User: This nanobody is designed against a PilZ domain-containing protein from the Rhizobium/Agrobacterium group.

Target: MRTLKAARIILKSGFSTFNCIVKNISASGAKLTGDNFLELPDEFDLLLDGGKKVHCVVRWRKISEIGVEFA

Starting nanobody: QVQLQESGGGLVQAGGSLRLSCAASGRTSSILEMGWFRQAPGKEREFVAAIELRRGKTKYVDSVKGRFTISRDNSKNTVYLEMNSLKPEDTAVYYCGAADIITPGDTSPEVYDYWGQGTQVTVSS

Predicted structure:
Amino acid sequence: MRTLKAARIILKSGFSTFNCIVKNISASGAKLTGDNFLELPDEFDLLLDGGKKVHCVVRWRKISEIGVEFA
Amino acid sequence: QVQLQESGGGLVQAGGSLRLSCAASGRTSSILEMGWFRQAPGKEREFVAAIELRRGKTKYVDSVKGRFTISRDNSKNTVYLEMNSLKPEDTAVYYCGAADIITPGDTSPEVYDYWGQGTQVTVSS
Repeated sequence: MRTLKAARIILKSGFSTFNCIVKNISASGAKLTGDNFLELPDEFDLLLDGGKKVHCVVRWRKISEIGVEFA
Repeated sequence: QVQLQESGGGLVQAGGSLRLSCAASGRTSSILEMGWFRQAPGKEREFVAAIELRRGKTKYVDSVKGRFTISRDNSKNTVYLEMNSLKPEDTAVYYCGAADIITPGDTSPEVYDYWGQGTQVTVSS
């Protein structure tokens, strides 16, 4: 399913958040676009529009895109 | 549009050491990970080690952990493989690879888009 909805990446420390765009989302994962993905940890939480928070495991990353699996 | 050139291979006695280098040139700004693979005659190309150029995070095949160290010098667009305590089983052609994608759980050669020509490492007993 394609979407272009804003979301926030929340690091496990809880002190850092980053804006991103959800490009695709399914029951099992998502593709996100944004900046600064090369330095993100391999796990983080994603706060979706509407307040739902999901835990993400990075499956791949490129300069401005990241593919995650929901845990 | 990325060229990789390996150097540092050679003949060494078991227990010895070698340092391989891989210099990248061309459009290197797109490269996110570089790694080393090796291929012995009659075998498939095997993952050895990789390093993320931005974070410096490393991966190794279990058989080389504690003996081999991958490192990078981003100012020279070069990665190194320091090989210590070499064994005859390490004999192979060593290939440098580069990728514009990072896959934490995948060590397959198919992830890598660019390859060097290889450098021979021969470990005699």

How does it sit?

Reply: In CDR3, I101 lies against target W60 and K62, T103 meets W60, and I102 rests on target R61, the two sharing a main-chain hydrogen bond. CDR2 faces an acidic target loop: binder R54 forms a salt bridge with E39, while R55 and K57 pair with D42. CDR1's L32 nestles against target L38, K62 and I63.

Numbering is sequential along each chain, not an antibody scheme. All structures and binding effects here are a model's estimates, not measurements.

User: What happens with S30T, L32I, R55E and D100A together?

Reply: A large predicted loss, with no reliable placement on the target. Binder R55 had paired with target D42 and hydrogen-bonded to the L40 backbone, so glutamate there is plausibly repelled. The other substitutions alter L32's hydrophobic contacts and two glancing ones, so the blame cannot be assigned.

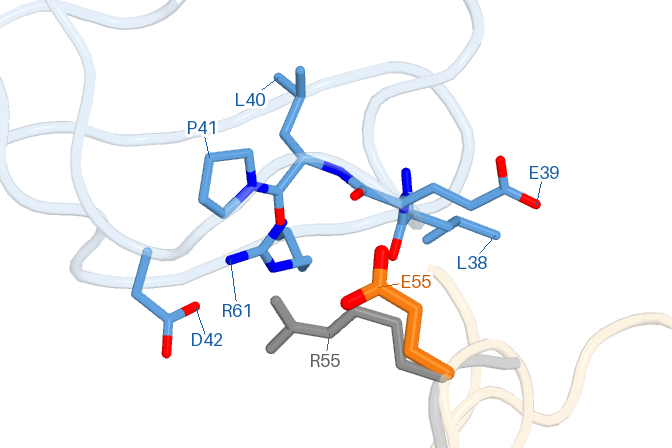
R55E overlaid on the earlier pose near target E39, L40 and D42, with the old side chain gray, the new orange and target residues blue. The close-ups each come from a single predicted structure, whose polar contacts are dashed; a bond that most other predictions lack is treated as absent in the text.

User: And L32F, R54A, I101V and Y112F?

Reply: This candidate is predicted to be beneficial and becomes the incumbent, the design that further substitutions build on. Binder F32 and V101 keep their predecessors' partners, A54 retains target L38 but gives up the E39 salt bridge, and position 112 has no lasting contact either way. Binder P104 newly meets target V58. No single substitution can be credited.

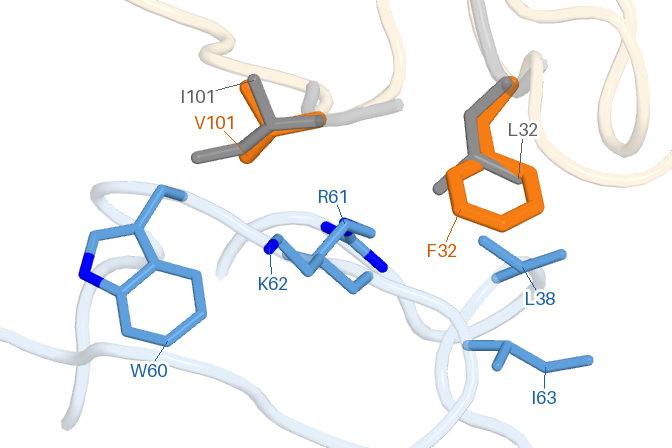
L32F and I101V beside target L38, W60, K62 and I63.

User: What about D100E?

Reply: It is predicted to be neutral, so D100 stays. Either acid only grazes target K62, which may be why the extra length matters little.

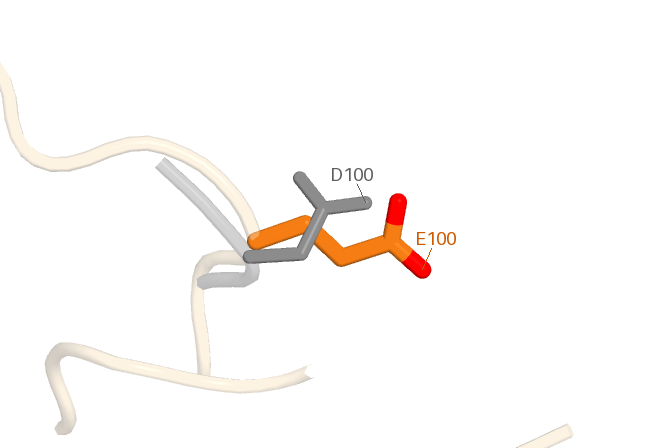
D100E, with no target residue near enough to draw.

User: V101G?

Reply: The modelled interaction gets much weaker, and the binder's position becomes uncertain. Valine had leaned against target W60 and K62. Glycine removes that nonpolar surface and probably loosens the loop just before its main-chain hydrogen bond.

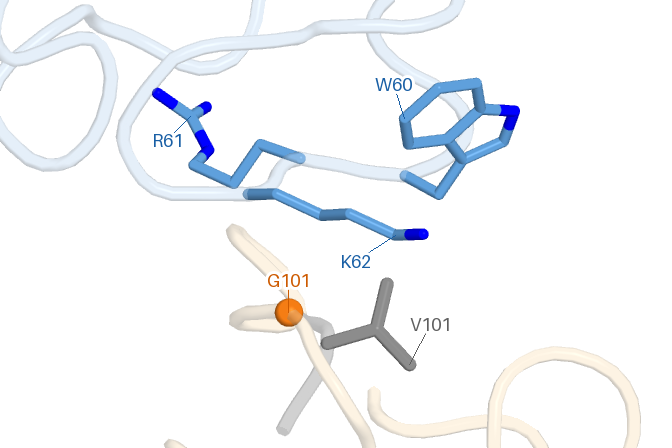
V101G beside target W60, R61 and K62.

User: How does I102E fare?

Reply: It is expected to reduce affinity sharply, and no dependable pose emerges. Although target R61 offers an opposite charge, isoleucine had lain against that residue while bonding to its backbone. Burying a carboxylate there may cost more than a salt bridge could repay.

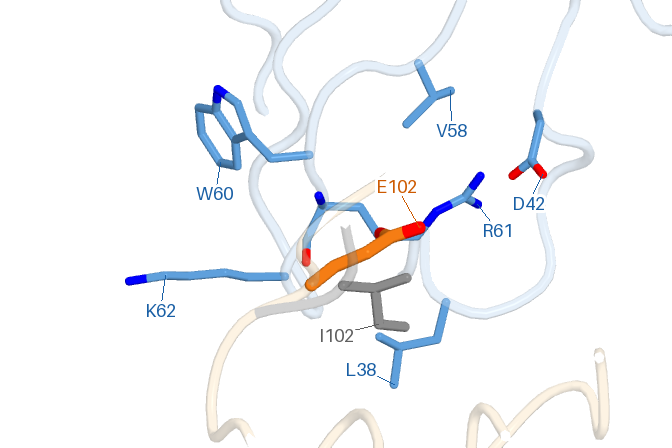
I102E overlaid on the earlier pose, among target L38, D42, W60 and R61.

User: What does E52Y do?

Reply: It is predicted to be strongly deleterious. Binder E52 sits near target D42, so removing its charge might seem helpful, yet the candidate has no convincing placement. The contacts do not explain this; perhaps the ring is too bulky.

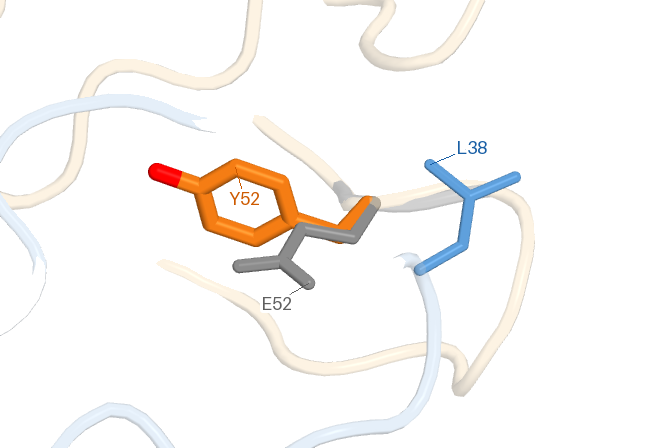
E52Y overlaid on the earlier pose, near target L38.

User: Suppose F32P, R55Y, D100N and T103E come together?

Reply: The predicted loss is large, leaving the binding mode unresolved. Proline replaces a ring that covered target L38, K62 and I63, and tyrosine cannot reproduce the salt bridge to target D42. Binder D100 and T103 had only light contacts, but any of the four could contribute.

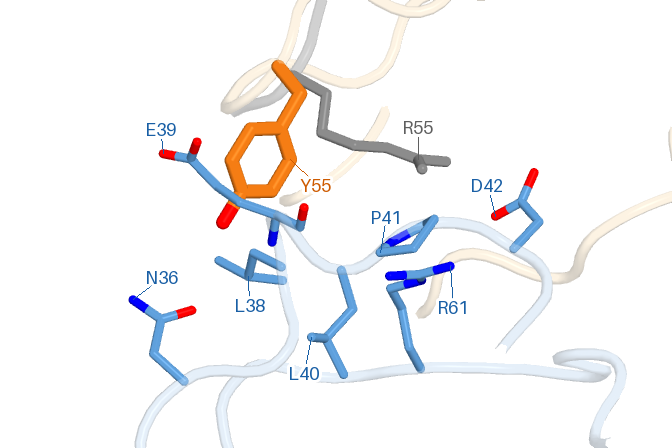
R55Y overlaid on the earlier pose, by target E39, L40, D42 and R61.

User: And I102Y?

Reply: Expected affinity falls steeply, with no trustworthy pose. Like glutamate, tyrosine fails to stand in for isoleucine against target R61, suggesting that this spot suits a compact aliphatic side chain.

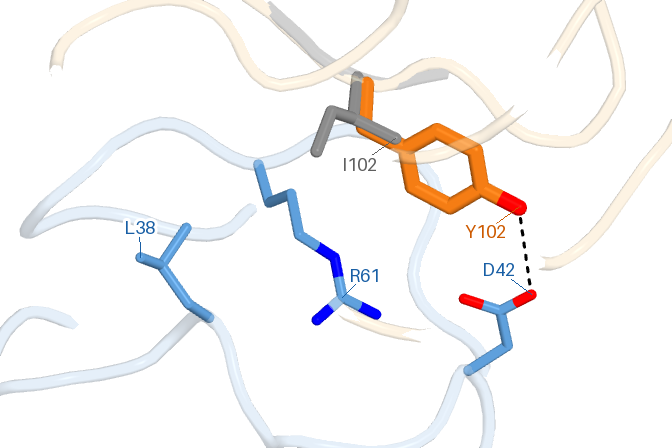
I102Y beside target L38, D42 and R61.

User: What about T103E alone?

Reply: It too is predicted to be strongly deleterious, and the binder cannot be placed with confidence. Threonine only brushed target R59 and W60, so lost contacts hardly explain it. A negative charge may be poorly accommodated beside the tryptophan, despite the nearby arginine.

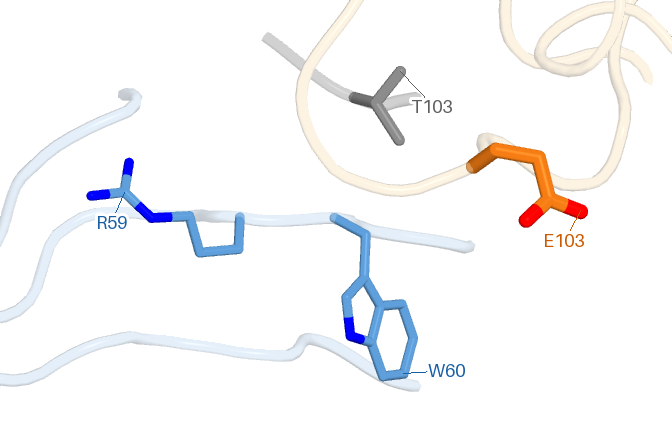
T103E overlaid on the earlier pose, next to target R59 and W60.

User: G105Y?

Reply: The modelled interaction gets stronger, making this the incumbent. Glycine had no persistent contact, whereas tyrosine reaches target V57. The ring probably helps by extending the interface over a hydrophobic strand residue.

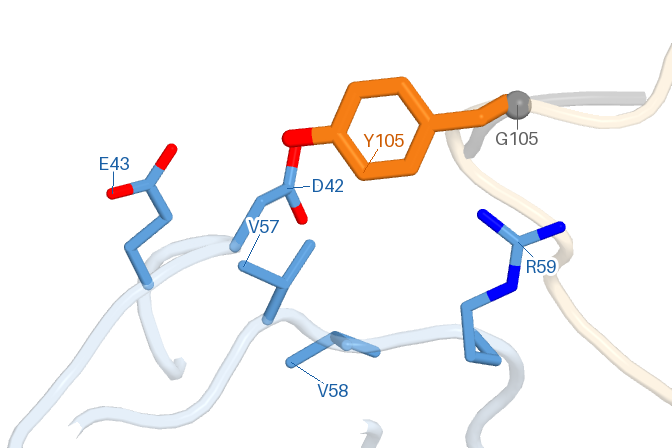
G105Y near target D42, V57 and V58.

User: How about R55N?

Reply: That is a predicted loss. Asparagine hydrogen-bonds to the backbone of target L38, replacing arginine's bond to L40 and salt bridge to D42. Elsewhere, binder E52 pairs with target R61 and binder Y105 meets D42, while binder K57 comes near the like-charged R61. The new contacts apparently do not compensate.

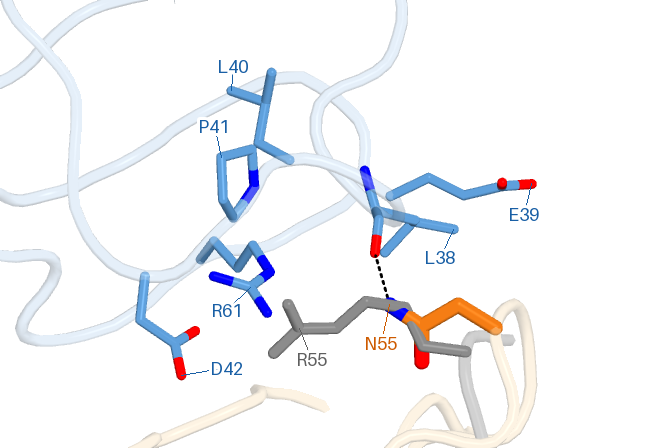
R55N beside target L38, L40, D42 and R61.

User: And R55Q?

Reply: It is also expected to reduce affinity, so R55 stays. Glutamine hydrogen-bonds to the target backbone at L38, E39 and L40, and binder E52 no longer sits close to target D42. Both amides lack the D42 salt bridge, which suggests that it outweighs extra neutral hydrogen bonds.

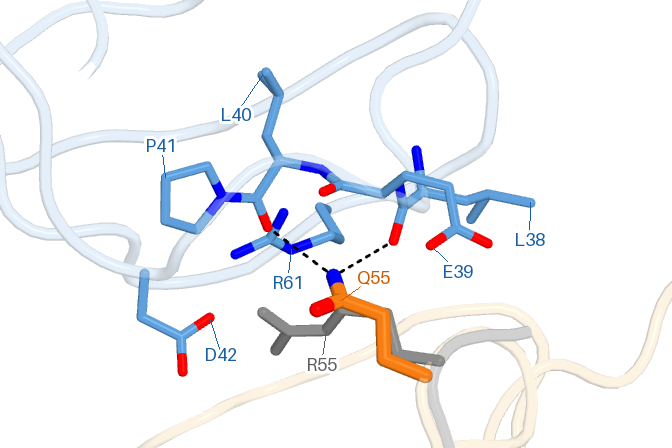
R55Q beside target L38, E39, L40 and D42.

User: What does T103H do?

Reply: It brings a predicted gain and joins the incumbent. Where threonine skimmed the surface, histidine settles against target W60, and binder Y105 adds contact with target D42. A largely neutral ring plausibly suits the indole better than small threonine or charged glutamate.

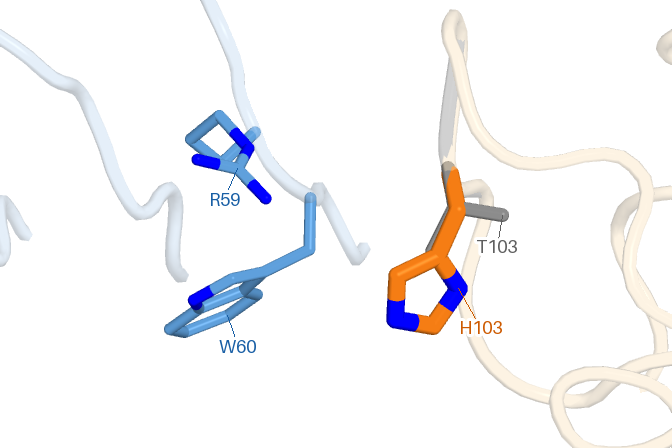
T103H next to target R59 and W60.

User: What about R55V, I102V, P104E and Y105F?

Reply: The modelled interaction becomes far weaker, with no clear docking arrangement. V55 cannot form a salt bridge, V102 offers target R61 less surface, and F105 drops a hydroxyl. E104 puts an acid where proline touched target D42 and V58. Their effects cannot be separated.

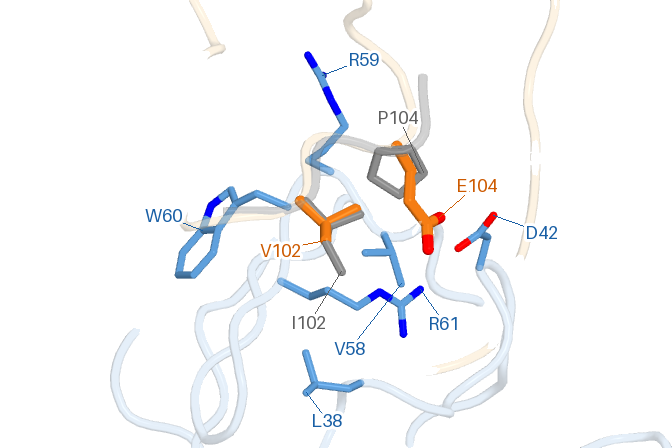
I102V and P104E overlaid on the earlier pose, near target D42, V58 and R61.

User: And R55P, V101I, P104V and Y105K?

Reply: Another large predicted loss, again without a credible pose. Isoleucine was accommodated at binder position 101 in the starting design, so suspicion falls more on losing the arginine's salt bridge or the two rings against target D42, V57 and V58. None is isolated here.

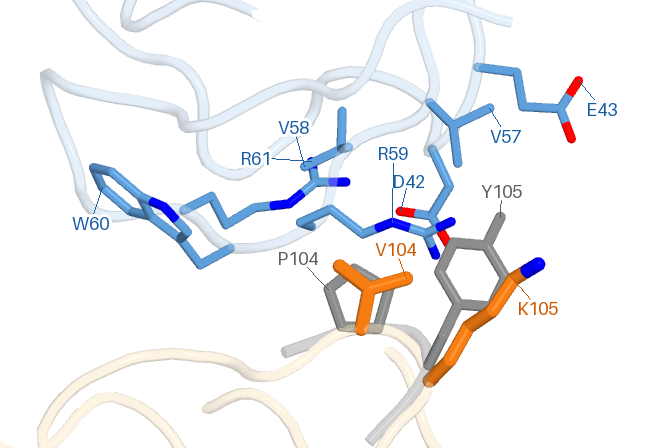
P104V and Y105K near target D42, V57 and V58.

User: What happens with F32L?

Reply: It is expected to enhance affinity and is carried forward. In the incumbent, phenylalanine touches only target L38; the restored leucine also reaches K62, perhaps fitting more easily. The earlier group containing L32F may therefore have improved for other reasons, though the surroundings have since changed.

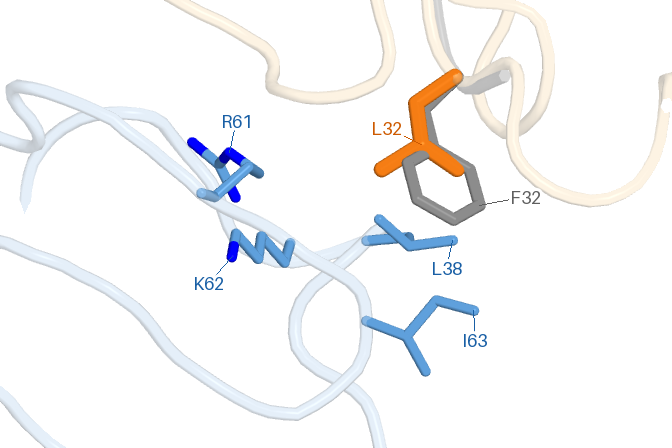
F32L beside target L38, K62 and I63.

User: Which design comes out best overall?

Reply: The one carrying R54A, I101V, T103H, G105Y and Y112F, a large predicted gain over the start with a confidently modelled interface.

Its sequence: QVQLQESGGGLVQAGGSLRLSCAASGRTSSILEMGWFRQAPGKEREFVAAIELARGKTKYVDSVKGRFTISRDNSKNTVYLEMNSLKPEDTAVYYCGAADVIHPYDTSPEVFDYWGQGTQVTVSS

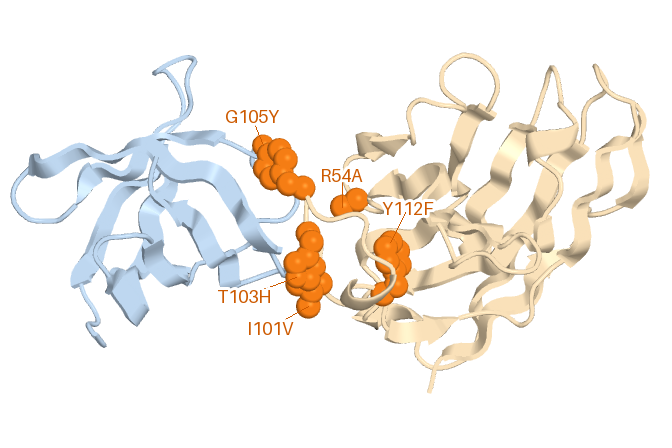
The whole final complex, target pale blue and binder pale orange, with side chains that differ from the start as orange spheres.

User: So what does this target want from a binder?

Reply: The predictions favor a closely fitted CDR3 along the target's V57 to K62 stretch. That means a branched hydrophobic residue at 101, isoleucine at 102 with its main-chain bond to target R61, and histidine at 103 against target W60. Proline at 104 and tyrosine at 105 cover target V58 and V57, though the proline is never changed alone.

Beyond CDR3, they favor leucine at 32 against target L38 and K62, and arginine at 55, which joins binder K57 in pairing with target D42. They disfavor glycine at 101, glutamate at 102 or 103, tyrosine at 52 or 102, and trading the charge at 55 for a neutral amide.